Student: The target is UPF0102 protein GXZ75_09325, from Clostridia.

Target sequence: MTFTRLATGKKGEDEAVKELLRRGYHIITRNYRCRFGEIDIIGEKNHQLVFIEVKTRTTLAFGLPQENVNYRKQTKIRRVAQMYLVETRQFHRDISFCVVAVQLNREGKIINIEVIEEAF

Starting nanobody, numbered sequentially: QVQLVESGGGLVQAGGSLRLSCAASGFTFEPLRMAWYRQAPGKEREWVAAILTIGGYTKYADSVKGRFTISRDNAKNTVYLQMNSLKPEDTAVYYCYVFSNRRYWGQGTQVTVSA

Tutor: All structures and binding effects discussed here come from prediction rather than measurement.

Student: How does S100W/R103H in the binder's CDR3 fare?

Tutor: The backbone of S100 hydrogen-bonds to target R78, and R103 forms salt bridges with target D94 and E118. The design is predicted to bind more weakly than the start, our reference. It has no reliable placement; histidine probably sacrifices the charge pairing, though tryptophan's bulk could also matter.

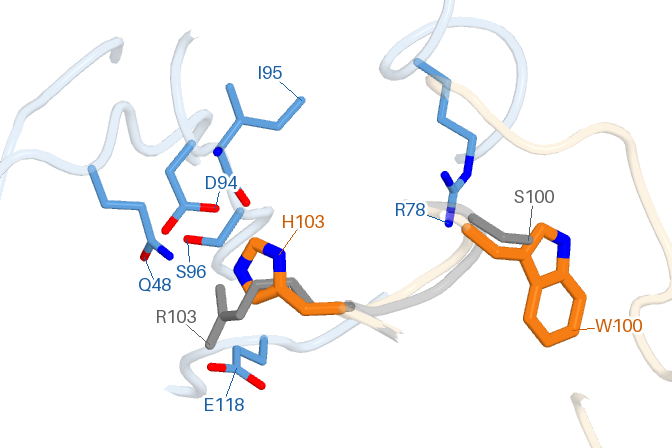
S100W/R103H near target R78, D94 and E118, with old side chains gray, new ones orange and target residues blue. Only one of the repeated predictions is pictured each time, with dashes for its possible hydrogen bonds; the text follows the consensus of the predictions, so the two can differ.

Student: What about R33L/I54P?

Tutor: R33 in CDR1 hydrogen-bonds to the target backbone at F91, H92 and R93. I54 in CDR2 rests against target Q82 and bonds to it through its backbone. The calculation disfavors this pair and leaves its position uncertain. Leucine cannot donate side-chain hydrogen bonds, and proline may distort CDR2.

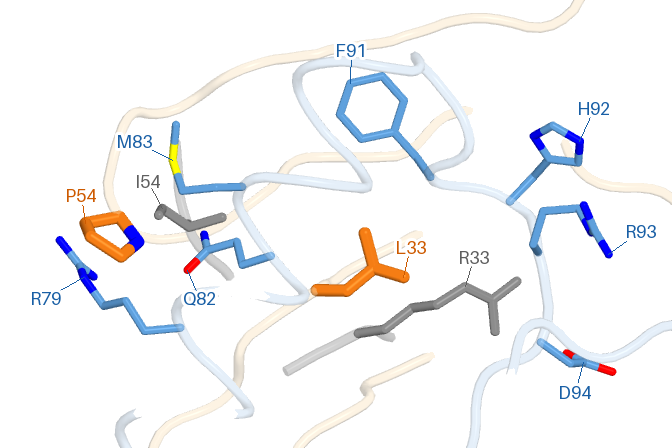
R33L/I54P with target Q82, F91, H92 and R93.

Student: And N101S in CDR3?

Tutor: N101 only grazes target R78 and F120. Predicted binding is essentially unchanged, so the reference stays. Serine grazes the same residues, suggesting a peripheral position. Elsewhere, binder I54 reaches target F36, while R33 loses its bond to target R93.

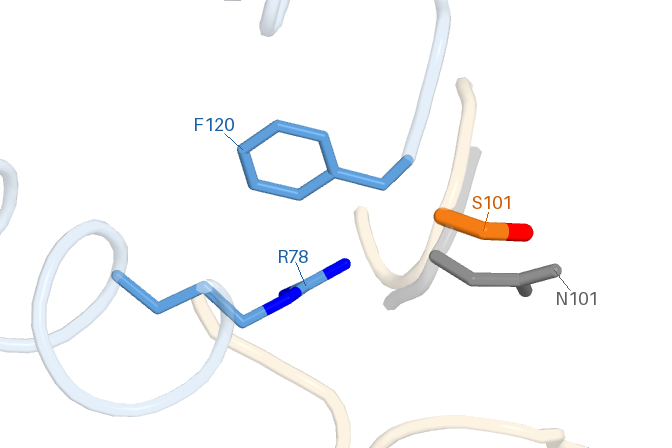
N101S beside target R78 and F120.

Student: What does L52I/S100R do?

Tutor: L52 in CDR2 nestles against target L85 and F91, while S100 has its backbone bond to target R78. This design is expected to be a weaker binder, with no dependable pose. Isoleucine's earlier branching may fit poorly, or the new arginine may repel R78.

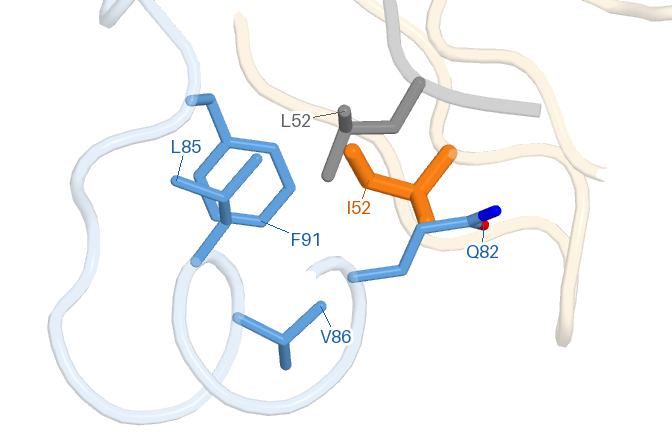
L52I near target L85 and F91.

Student: And R33A/I54S?

Tutor: These replace the arginine holding the target's F91–R93 backbone and the isoleucine against target Q82. Predicted binding is much weaker, and no convincing complex emerges. The smaller side chains plausibly give up both hydrogen bonding and nonpolar contact.

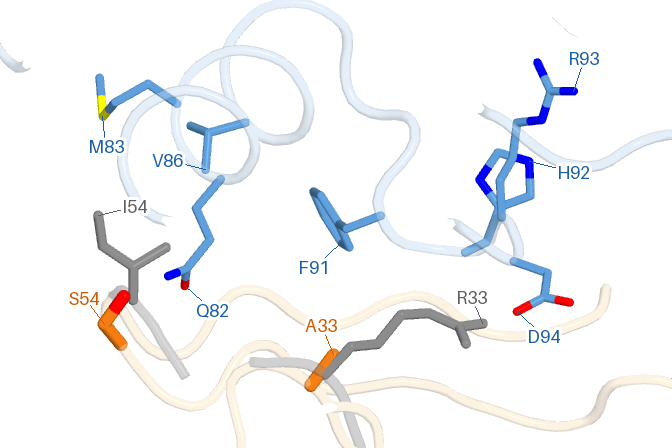
R33A/I54S laid onto the reference pose, near target Q82, F91, H92 and R93.

Student: How about L32N in CDR1?

Tutor: L32 sits among target R78, Q82, I95 and F97. The calculation strongly disfavors this replacement. Asparagine's placement is uncertain, but burying a polar amide against I95 and F97 is probably costly.

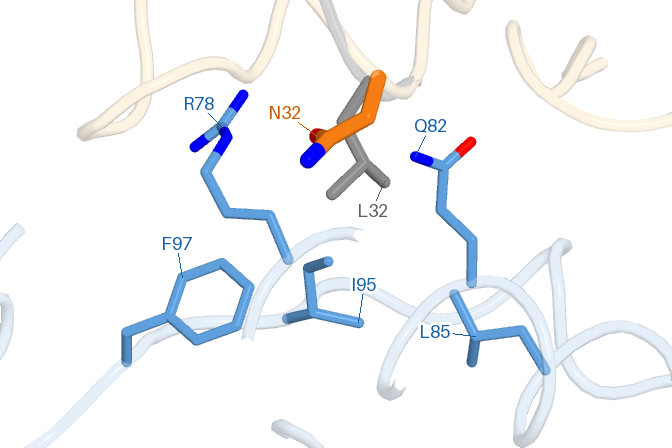
L32N laid onto the reference pose, among target R78, Q82, I95 and F97.

Student: What happens with R33S/Y97F?

Tutor: R33 bonds to the target's F91–R93 backbone, and Y97 in CDR3 hydrogen-bonds to target D94. A weaker binder is expected, again without a trustworthy pose. Serine is probably too short to reach that backbone, and phenylalanine lacks the hydroxyl, but their effects cannot be separated here.

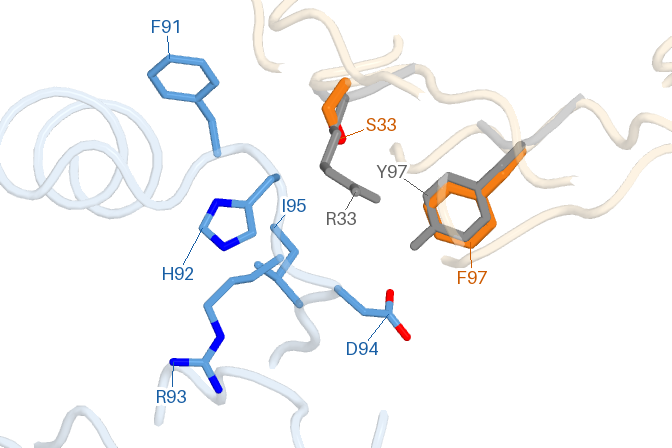
R33S/Y97F laid onto the reference pose, near target F91, H92, R93 and D94.

Student: And T28W/R33K in CDR1?

Tutor: T28 has no persistent target contact, whereas R33 holds that same backbone stretch. The design is predicted to bind more tightly and becomes the reference. K33 keeps bonds to the backbone of target F91 and R93, so lysine seems to suit these carbonyl oxygens. W28 makes no lasting contact, and the contacts alone do not explain the gain.

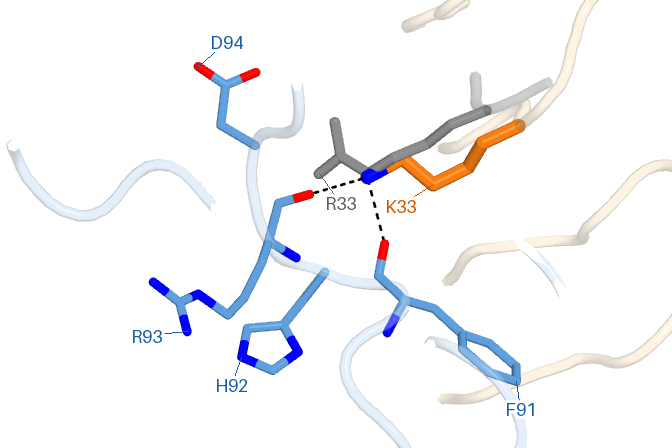
R33K beside target F91, H92 and R93.

Student: From there, what about K33R/N101S?

Tutor: K33 bonds to target F91 and R93, and N101 brushes target R78 and F120. This combination is disfavored by the calculation. Arginine bonds to F91 and leans on target H92 but misses R93, while serine's contacts match asparagine's. Since N101S was neutral earlier, lysine is probably the better fit at 33.

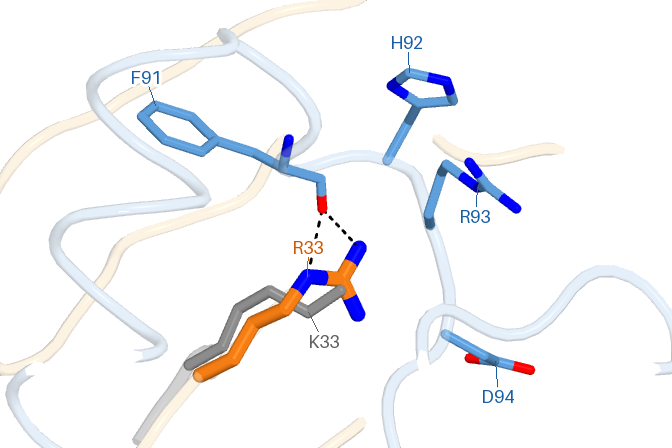
K33R beside target F91, H92 and R93.

Student: And L52A?

Tutor: L52 lies against target L85 and F91. The design is expected to be a far weaker binder. Alanine keeps F91 but no longer reaches L85. Binder L32 also loses target I95, and I54 loses its bond to target Q82, despite new binder contacts with target H92. Leucine apparently fills a space that seats the surrounding interface.

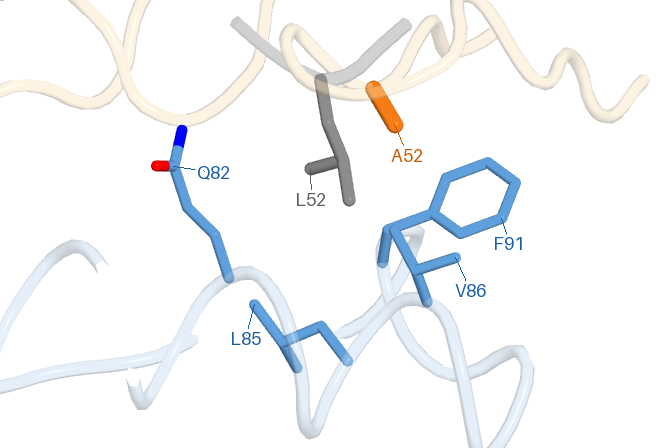
L52A with target Q82, L85 and F91.

Student: What of K33E/I54L?

Tutor: K33 donates bonds to the target backbone. In this reference, I54 touches target F36, Q82 and M83, keeping its backbone bond to Q82. Much weaker binding is predicted, with no settled pose. Glutamate would face carbonyl oxygens with negative charge, a likely problem, although leucine may contribute.

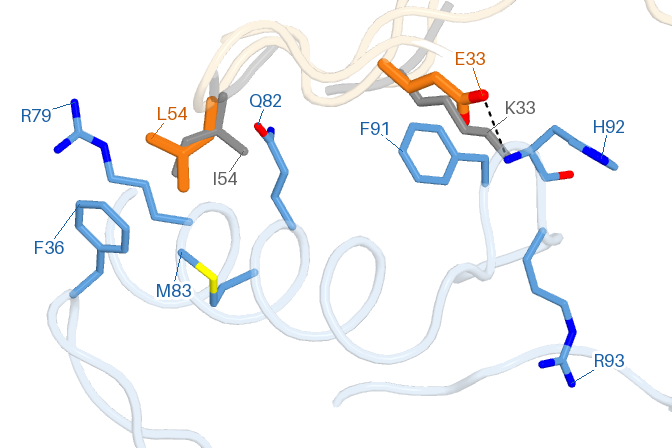
K33E/I54L with target F36, Q82, M83, F91 and R93.

Student: And K33E/L52S?

Tutor: K33 bonds to target F91 and R93, and L52 covers target L85 and F91. The pair is heavily disfavored by the calculation and cannot be placed reliably. Beyond the charge reversal, serine probably leaves the nonpolar patch underfilled, as alanine did.

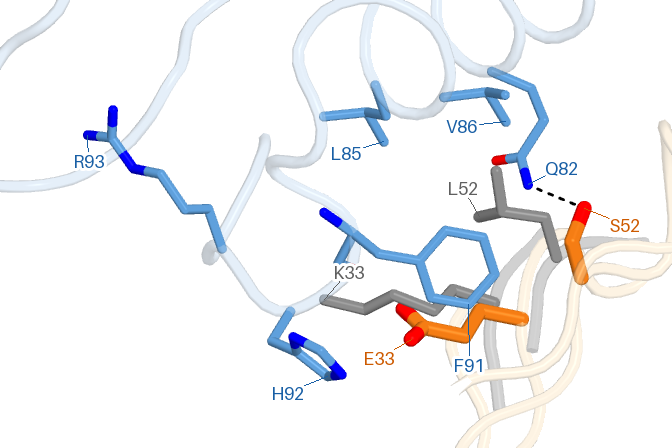
K33E/L52S with target L85, F91 and R93.

Student: How does F29K/Y97F fare?

Tutor: F29 in CDR1 lies against target Y71, Q74 and R78, and Y97 bonds to target D94. This design is expected to be a stronger binder, making it the reference. K29 hydrogen-bonds to Q74 and still lies along R78, while binder F97 has no stable target contact. The new bond may help, though neither replacement is isolated. Tyrosine's bond appears dispensable, which points toward R33S in the earlier R33S/Y97F loss.

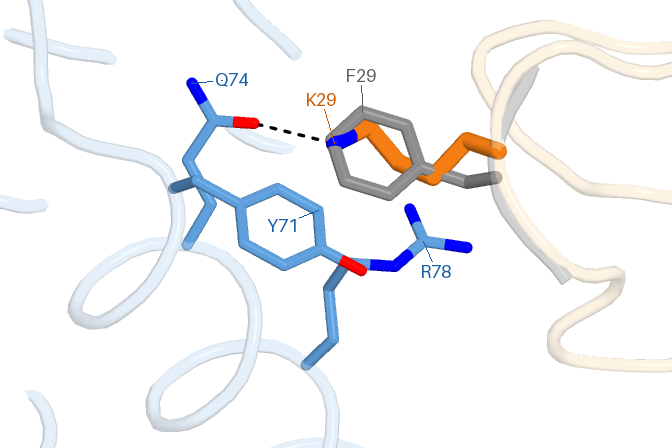
F29K with target Y71, Q74 and R78.

Student: What about I54Q/N101V?

Tutor: I54 contacts target F36, Q82 and M83, and N101 skims target F120. The prediction is for weaker binding. Valine sits more fully against F120. Glutamine touches target R79 and keeps the backbone bond to Q82, but loses F36 and M83, and binder T53 loses its own backbone bond to Q82. Those losses may outweigh the gains.

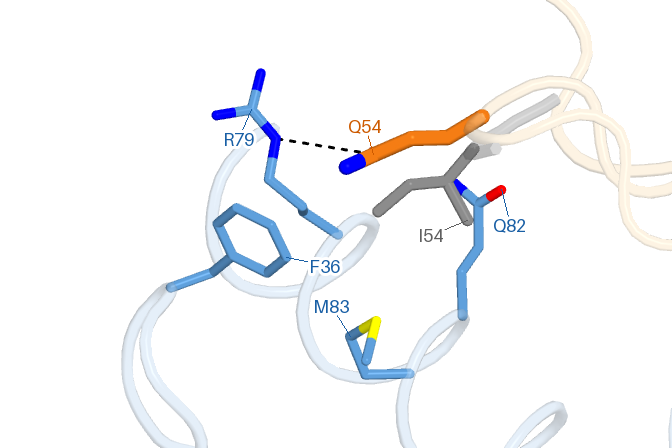
I54Q with target F36, R79, Q82 and M83.

Student: And I54Q/F97Y?

Tutor: I54 has those same neighbors, while binder F97 lacks a regular target partner. The calculation disfavors this design. Q54 touches only target Q82, and tyrosine merely brushes target D94. Binder T53 loses its bond to Q82, and R103 its links to target I95 and E118. Glutamine again seems a poor substitute, though tyrosine may share responsibility.

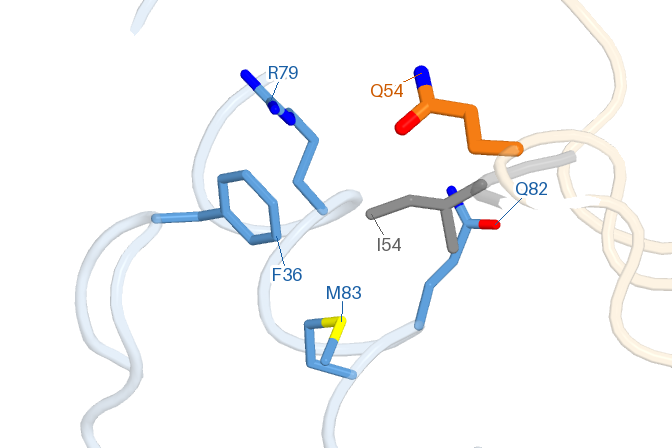
I54Q near target F36, Q82 and M83.

Student: How about I54Y/N101I?

Tutor: Again, I54 meets target F36, Q82 and M83, and N101 skims target F120. This design is predicted to bind more weakly. I101 rests on F120, while Y54 contacts target R79 and Q82 but misses F36 and M83. Binder K59 loses its packing against target R89 and its bond to H92, and R103 its bond to target I95. The ring may shift the fit.

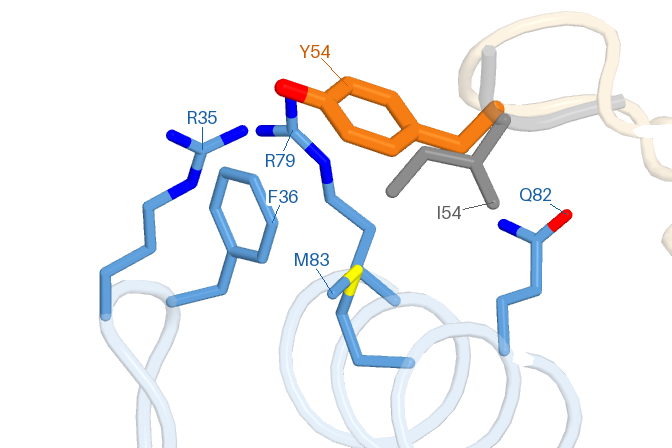
I54Y with target F36, R79, Q82 and M83.

Student: And K59D in CDR2?

Tutor: K59 hydrogen-bonds to target H92 and the R89 backbone, and lies against R89 and F91. The design is favored by the calculation and becomes the reference. D59 forms a salt bridge with R89 and keeps F91, which binder framework residue W47 now also touches. Turning like charges into opposite ones probably outweighs the lost hydrogen bonds.

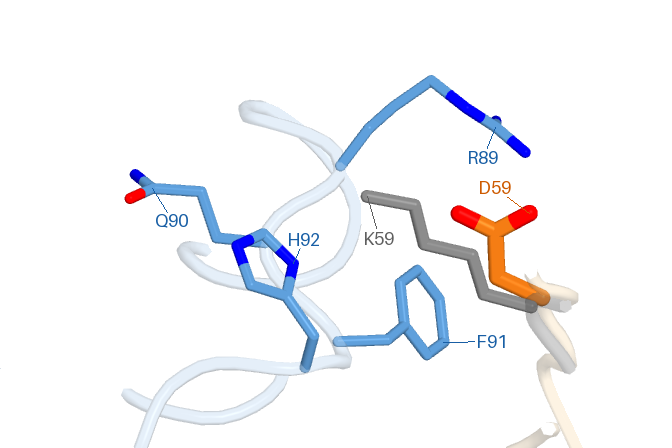
K59D with target R89, F91 and H92.

Student: Which design is best overall?

Tutor: The one carrying T28W/F29K/R33K/K59D/Y97F. It is predicted to bind much more tightly than the start, with a confidently modelled interface.

Final sequence: QVQLVESGGGLVQAGGSLRLSCAASGFWKEPLKMAWYRQAPGKEREWVAAILTIGGYTDYADSVKGRFTISRDNAKNTVYLQMNSLKPEDTAVYYCFVFSNRRYWGQGTQVTVSA

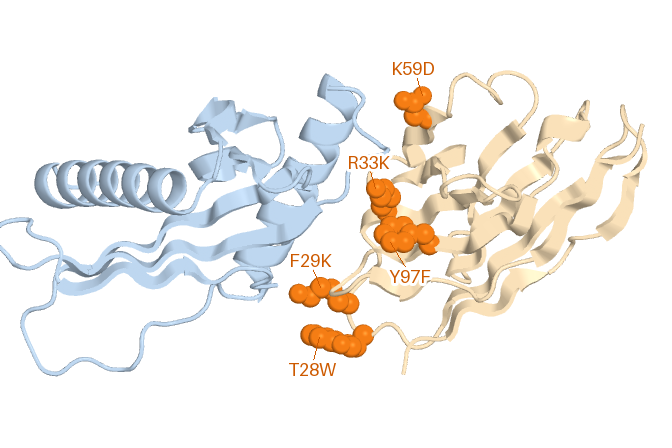
The final complex, with the target pale blue, the binder pale orange and side chains changed from the start as orange spheres.

Student: So what does this target want from a binder?

Tutor: The predictions favor a nonpolar core: binder L32 against target I95 and F97, and L52 against target L85 and F91, supported by W47, Y57 and F99. They favor keeping I54 against target F36 and M83, although its replacements all came paired with others.

Around that core, they favor lysine at binder 33 for the target's F91–R93 backbone and aspartate at 59 for target R89. The best design also retains R103 for target D94 and E118. W28, K29 and F97 in the binder have support only in combinations, and extra contact from 101 brings no evident benefit.

The calculations argue most clearly against making 32 polar or shrinking 52, and more tentatively against losing the positive charge at 33 or putting bulky residues at 100.